# Side chains at the interface of a minibinder and a HicB-like antitoxin

The target is a protein from Alphaproteobacteria containing a HicB-like antitoxin domain, and its sequence here may cover just one domain.

Target: MDASYYSLIRHAPDNHYVGWVPDLPGVMATGVSEAEIIYRLSRDARELLDKIVAKGLPLPKASTADELPLGDHRGRYRRLLLILG

The site includes a helix and the strand that runs toward the target's C-terminus. Facing it is a 78-residue minibinder.

Starting binder: SPKDVLEVVFILPNGEILNFRVFRKTKKLEWLSGDKKLFNRLQKSVMKVTGTKEEEFVKEEREEKREVVEEYLKELAQ

This is the structural model for those sequences.
Amino acid sequence: MDASYYSLIRHAPDNHYVGWVPDLPGVMATGVSEAEIIYRLSRDARELLDKIVAKGLPLPKASTADELPLGDHRGRYRRLLLILG
Amino acid sequence: SPKDVLEVVFILPNGEILNFRVFRKTKKLEWLSGDKKLFNRLQKSVMKVTGTKEEEFVKEEREEKREVVEEYLKELAQ
């Protein structure tokens, strides 16, 4: 299984980060470190996609960068998650 | 500019990750965190695709290592 999804990470006013994957509902994390959030998002995204594949369901449709829900400043940090194998 | 720089996270089957930056204009890569051995292989493969002076590749029995580079380059072309 190879899949790719954009994740969004936003720096919140109280000096923490919020990250989520718009196309994978429930895949989100908060914390004080971007690296930790990236790790958690990656782990949870892989786990969700593995469950979807195990059930024989199609993978969620992946948004392009232009389709992301970039309201005011929420989409300032974008990272491409490449899920391999 | 977000259009000139892409941050990428590879998520491998074994749960390991590789996080790096791509400078789209120059095709240069910058390691940020994660599997450094995989990053070094990726960086070497990118140099090969960009027409480096290396003449001879030892063709590996499995093309899986090249698949990572090819997927990456397809994204850069988008």

Initially, binder V9 rests against target I38, binder I11 against target S42 and R46, and binder P13 against target G85. The backbone of binder L12 hydrogen-bonds to target R46. All structures and outcomes here come from computation, with nothing measured by experiment. Each design modifies the best binder so far, called the reference, and is compared with it.

## L6I

Binder L6, in the first strand, only grazes target Y6. Would L6I be preferred over the reference for engaging the target?

No, the reference is predicted to bind far better. The design has no reliable pose, and so faint an original contact does not explain the loss.

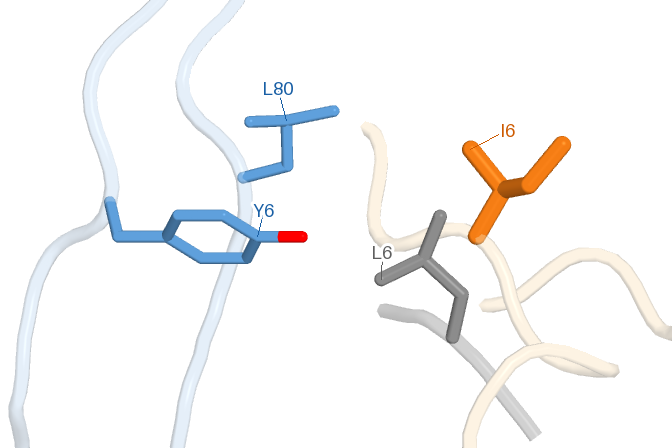
L6I is overlaid on the earlier pose, with the old side chain gray, the new one orange and target Y6 and L80 blue. Only one of the repeated predictions is pictured each time, with dashes for its possible hydrogen bonds; a bond that most other predictions lack is treated as absent in the text.

## E75D

Binder E75, in the second helix, makes no lasting contact with the target. Gain, loss or no change from E75D?

A predicted loss, and the binder cannot be placed with confidence. Aspartate keeps the charge but suits helices less well, so the cost may lie in the binder's own fold.

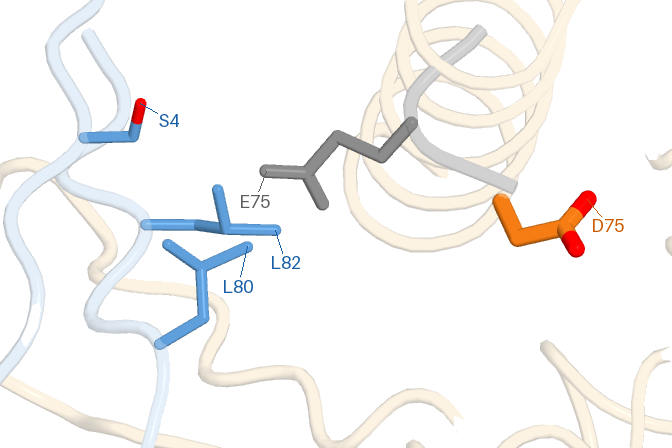
E75D is overlaid on the earlier pose, with target S4, L80 and L82.

## E7H

Binder E7, in the first strand, brushes target R78, R79 and L80. Can you tell me whether binding gets worse or better with E7H?

Worse, the prediction says, and no dependable pose emerges. Histidine is mostly neutral, so it may forfeit glutamate's attraction to the two arginines.

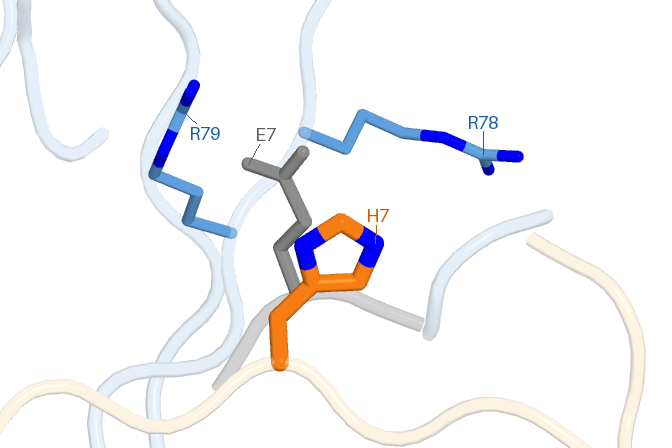
E7H is overlaid on the earlier pose, with target R78 and R79.

## F10L+E71Y

Neither F10 in the binder's first strand nor E71 in its second helix touches the target consistently. How, does F10L+E71Y change binding?

It boosts predicted binding, and this design becomes the reference. The pose shifts and binder L10 settles against target L82, while binder Y71 has no steady partner. The hydrophobic contact between leucines is a plausible cause, but neither replacement is tested alone, so the credit stays with the pair.

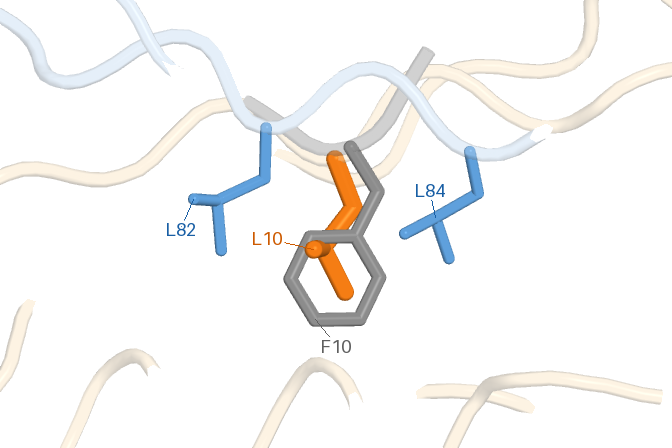
F10L is shown with target L82 and L84.

## L73Q

Binder L73, in the second helix, has no regular partner on the target. True or false: L73Q would boost affinity?

False; predicted affinity goes down. Yet binder Q73, E61 and K65 gain hydrogen bonds to target D2, Y6 and S4 respectively, and K65 also meets target L80. These added contacts do not explain the decline. Perhaps the leucine helps hold the binder together.

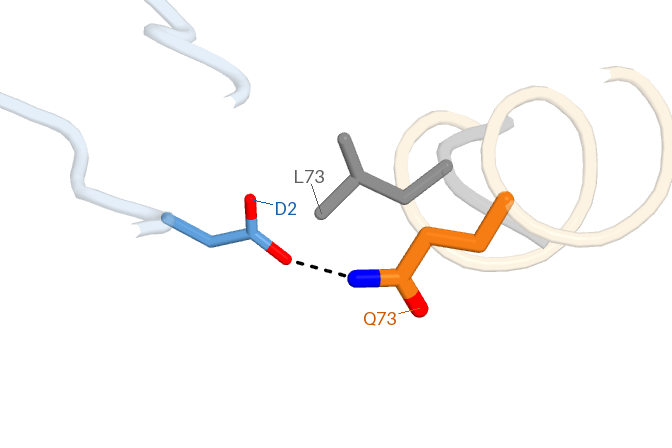
L73Q is shown with target D2, the old binder overlaid on the new pose.

## V9L

Binder V9, in the first strand, now sits against target I38, R79 and L81. Its backbone hydrogen-bonds with that of target L80 and L82, as neighboring strands do in a sheet. Would V9L be preferred over the reference?

No, the reference is expected to bind far better. No trustworthy pose is found. A longer side chain may crowd this spot and pry the paired strands apart.

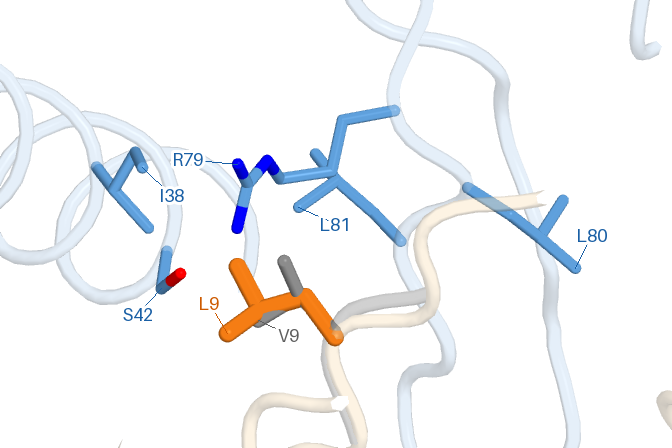
V9L is shown with target I38, S42, R79, L80 and L81.

## P13Y

Binder P13, in the loop after the first strand, leans on target L84 and G85. Gain, loss or no change from P13Y?

A large predicted loss, with the binder's placement left uncertain. The bulky aromatic ring may not fit beside the end of the target chain.

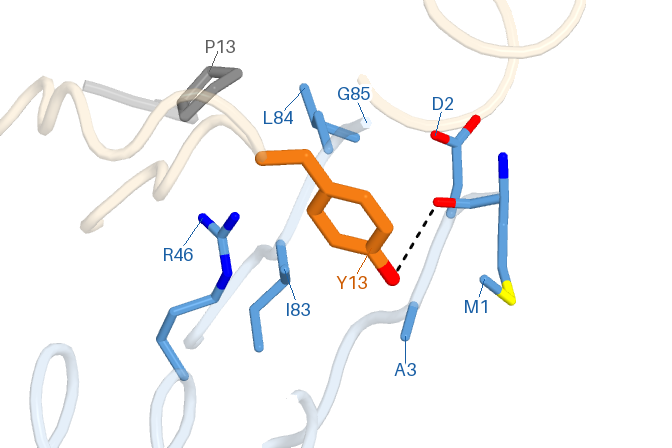
P13Y is shown with target residues including D2, R46, L84 and G85.

## V9M

Return to binder V9, tucked among target I38, R79 and L81. Methionine is longer than valine, but unbranched and flexible. Does binding get worse or better with V9M?

Much worse, according to the prediction, and again there is no reliable pose. Flexibility apparently cannot make up for the extra size.

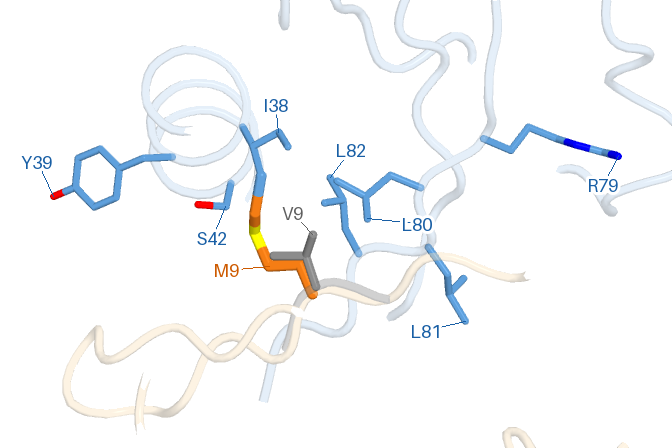
V9M is shown with target residues including I38, Y39, R79 and L81.

## V9S

Serine puts a small, polar group where binder V9 meets target I38, R79 and L81. What does V9S do to binding?

It boosts predicted binding greatly and becomes the reference. Binder S9 keeps the backbone pairing with target L80 and L82 and hydrogen-bonds to target R79, as the backbone of binder V8 now does too. Taken with leucine and methionine, this suggests a tight space where a small hydroxyl-bearing side chain suits the neighboring arginine.

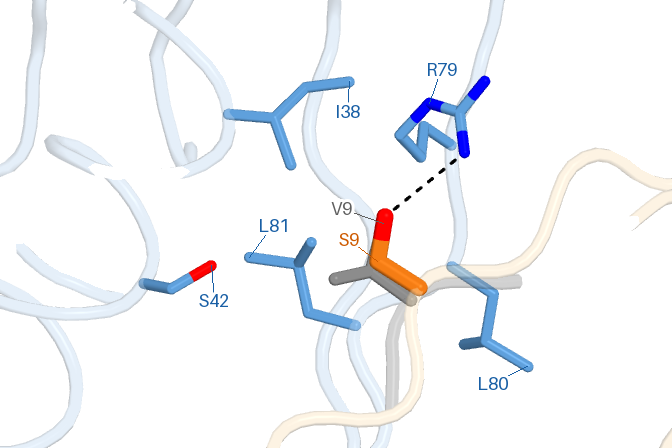
V9S is shown with target I38, S42, R79, L80 and L81.

## L6I in the current reference

Binder L6 now lies against target Y6 and L80. True or false: L6I would boost affinity here?

False; computed affinity stays about level, and the reference is kept. Binder I6 only skims those two residues, and binder V8 loses its backbone hydrogen bond to target R79. The same replacement is very costly in the starting binder, so a better-anchored strand may be more forgiving.

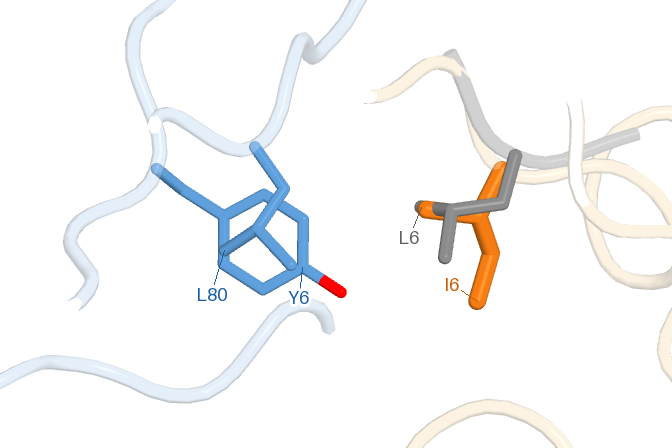
L6I is shown with target Y6 and L80.

## E61L

Binder E61, in the second helix, has no persistent target contact. Would E61L be preferred over the reference?

Yes, it is predicted to bind better, and it is carried forward. Binder L61 meets target L82, probably a better match for leucine than for a charged side chain. The pose also shifts: binder E54 hydrogen-bonds to target Y6, and binder E55 reaches target T64, though close to the like charge of target D66. Binder L6 and L10 lose touch with target Y6 and L84 respectively, and binder I11 loses a backbone hydrogen bond to target R46.

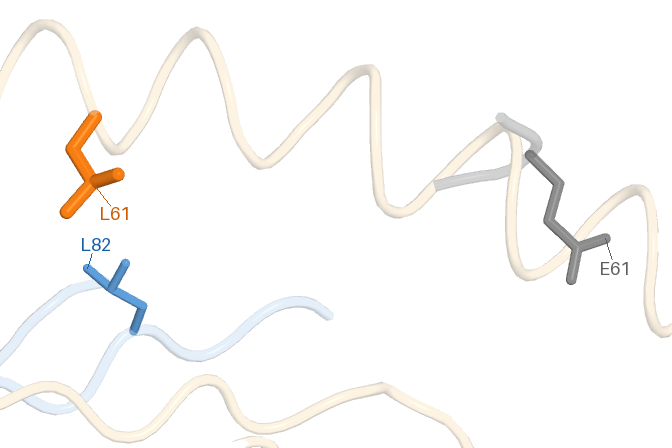
E61L is shown with target L82, the old binder overlaid on the new pose.

## I11F+R62Y

Binder I11, in the first strand, contacts target S42, R46, L81 and I83 and pairs with the backbone of target L82 and L84. Binder R62, in the second helix, touches target A3 and S4, forms a salt bridge with target D2 and hydrogen-bonds to its backbone. Gain, loss or no change from I11F+R62Y?

Essentially no predicted change, so the reference stands. Binder F11 keeps the pairing and trades target L81 for Y39 and R43. Binder Y62 lacks the salt bridge but keeps the hydrogen bond and lies against target D2, A3 and S4, while binder L10 regains target L84. Gains and losses may cancel.

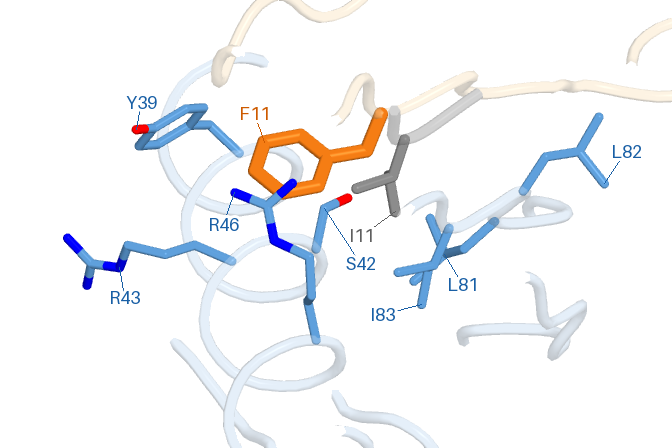
I11F is shown with target residues including Y39, S42, R43, R46 and I83.

## E54F

Binder E54, in the second helix, hydrogen-bonds to target Y6. Can you say whether binding gets worse or better with E54F?

Far worse, as modelled. Binder F54 finds no steady partner. Binder E55 and V58 let go of target T64 and L80 respectively, and binder R62 loses its hydrogen bond to the backbone of target D2. Restored contacts from binder L10 to target L84 and from binder I11's backbone to target R46 do not compensate. The glutamate probably helps position the helix through a bond that phenylalanine cannot make.

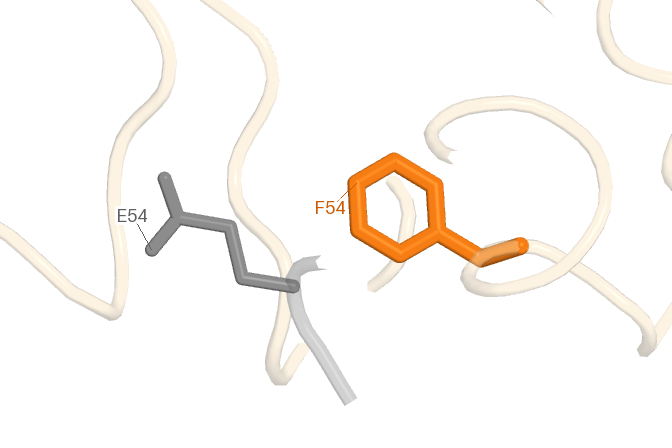
E54F is shown with the old binder overlaid on the new pose and no target residue near enough to draw.

## L6I+K65A

Binder L6 now contacts target L80. Binder K65, in the second helix, forms a salt bridge with target D2 and rests on target L82. Briefly, how does L6I+K65A change binding?

It improves predicted binding, and both replacements enter the reference. Binder I6 contacts target Y6 and L80, while binder A65 just brushes target L82 and L84. Binder K3 gains a salt bridge with target D66, and binder V8 and S9 settle against target L80 and R79 respectively. Binder E7 loses target Y77, and binder R62 its hydrogen bond to the backbone of target D2.

Binder E55 also no longer sits close to target D66, so better charge matching may contribute. Neither replacement is tried alone in this background, so their shares are unknown.

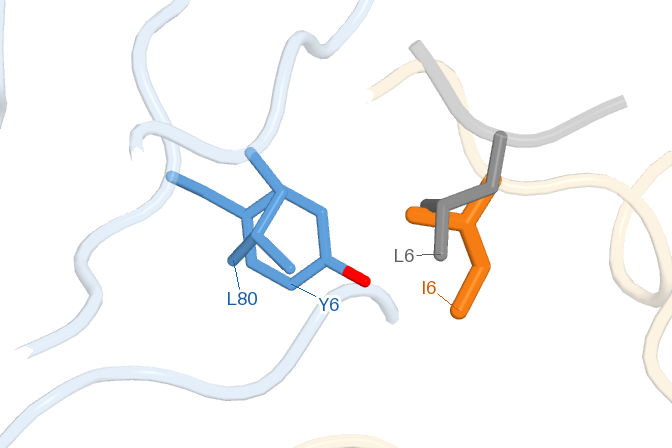
L6I is shown with target Y6 and L80.

## V69L

Binder V69, in the second helix, touches target L84. True or false: V69L would boost affinity?

False; expected affinity stays about level, and valine is kept. Binder L69 meets the same residue, suggesting that either hydrophobic side chain suffices.

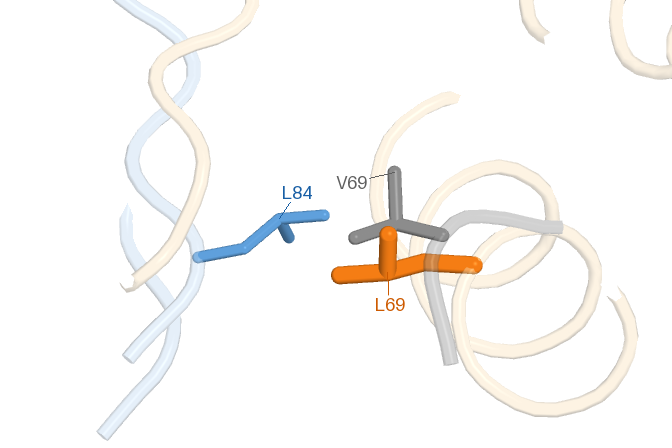
V69L is shown with target L84.

## P13A

Binder P13 still sits against target L84 and G85. Would P13A be preferred over the reference?

No; neither is predicted to bind appreciably better, so proline stays. Binder A13 touches target G85 and makes a backbone hydrogen bond with target L84. Binder I11 gains contact with target R46, and binder N19 and R62 hydrogen-bond to target R79 and the D2 backbone respectively. In exchange, binder K3 loses its salt bridge, and binder I6 and S9 lose their packing against target Y6 and R79. Since alanine is tolerated, tyrosine's problem is probably bulk more than the loss of proline.

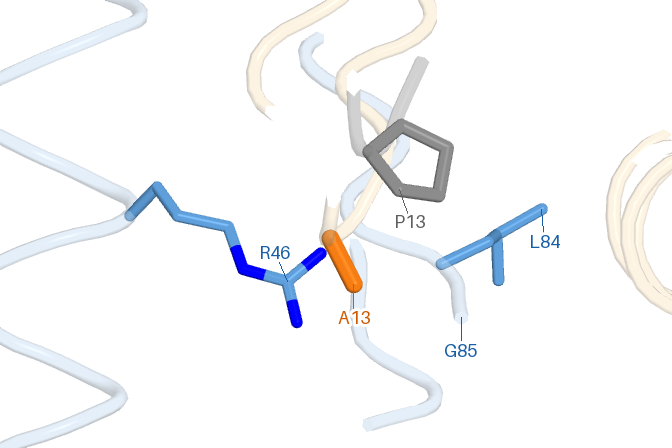
P13A is shown with target R46, L84 and G85.

## L6I+V9S+F10L+E61L+K65A+E71Y

The best design overall carries these replacements. It is predicted to bind far better than the starting binder, with a confidently modelled interface.

Final binder: SPKDVIEVSLILPNGEILNFRVFRKTKKLEWLSGDKKLFNRLQKSVMKVTGTKEEEFVKELREEAREVVEYYLKELAQ

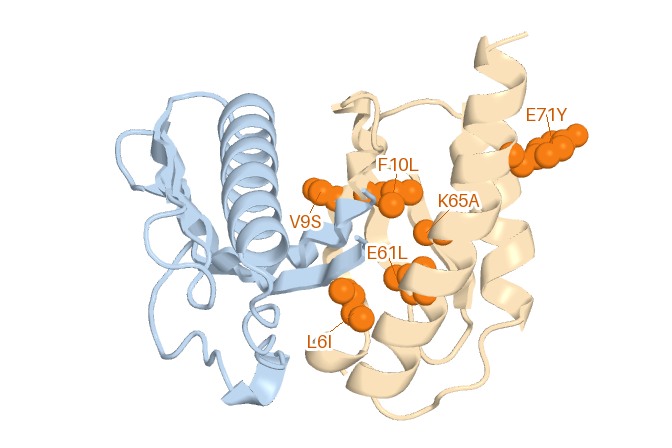
The whole final complex shows the target in pale blue and the binder in pale orange, with side chains that differ from the start as orange spheres.

What, then, does this target want? The predictions favor a binder strand whose positions 7, 9 and 11 pair with the backbone of target L80, L82 and L84. Aliphatic side chains cover those leucines: binder I6, V8 and L10 from the strand, and V58, L61 and V69 from the helix. On the strand's other face, hydrophobic binder I11 meets target S42, L81 and I83, while a small, polar serine at binder position 9 engages target R79.

Around this core, the predictions favor complementary polar groups. Binder K3, E7 and R66 form salt bridges with target D66, R79 and D2 respectively, and binder E54 hydrogen-bonds to target Y6. They argue most consistently against longer hydrophobic side chains at binder position 9, and also against an aromatic ring at 13 or 54. E7H, L73Q and E75D are disfavored where tested, a reminder that binder residues with little direct contact can still matter.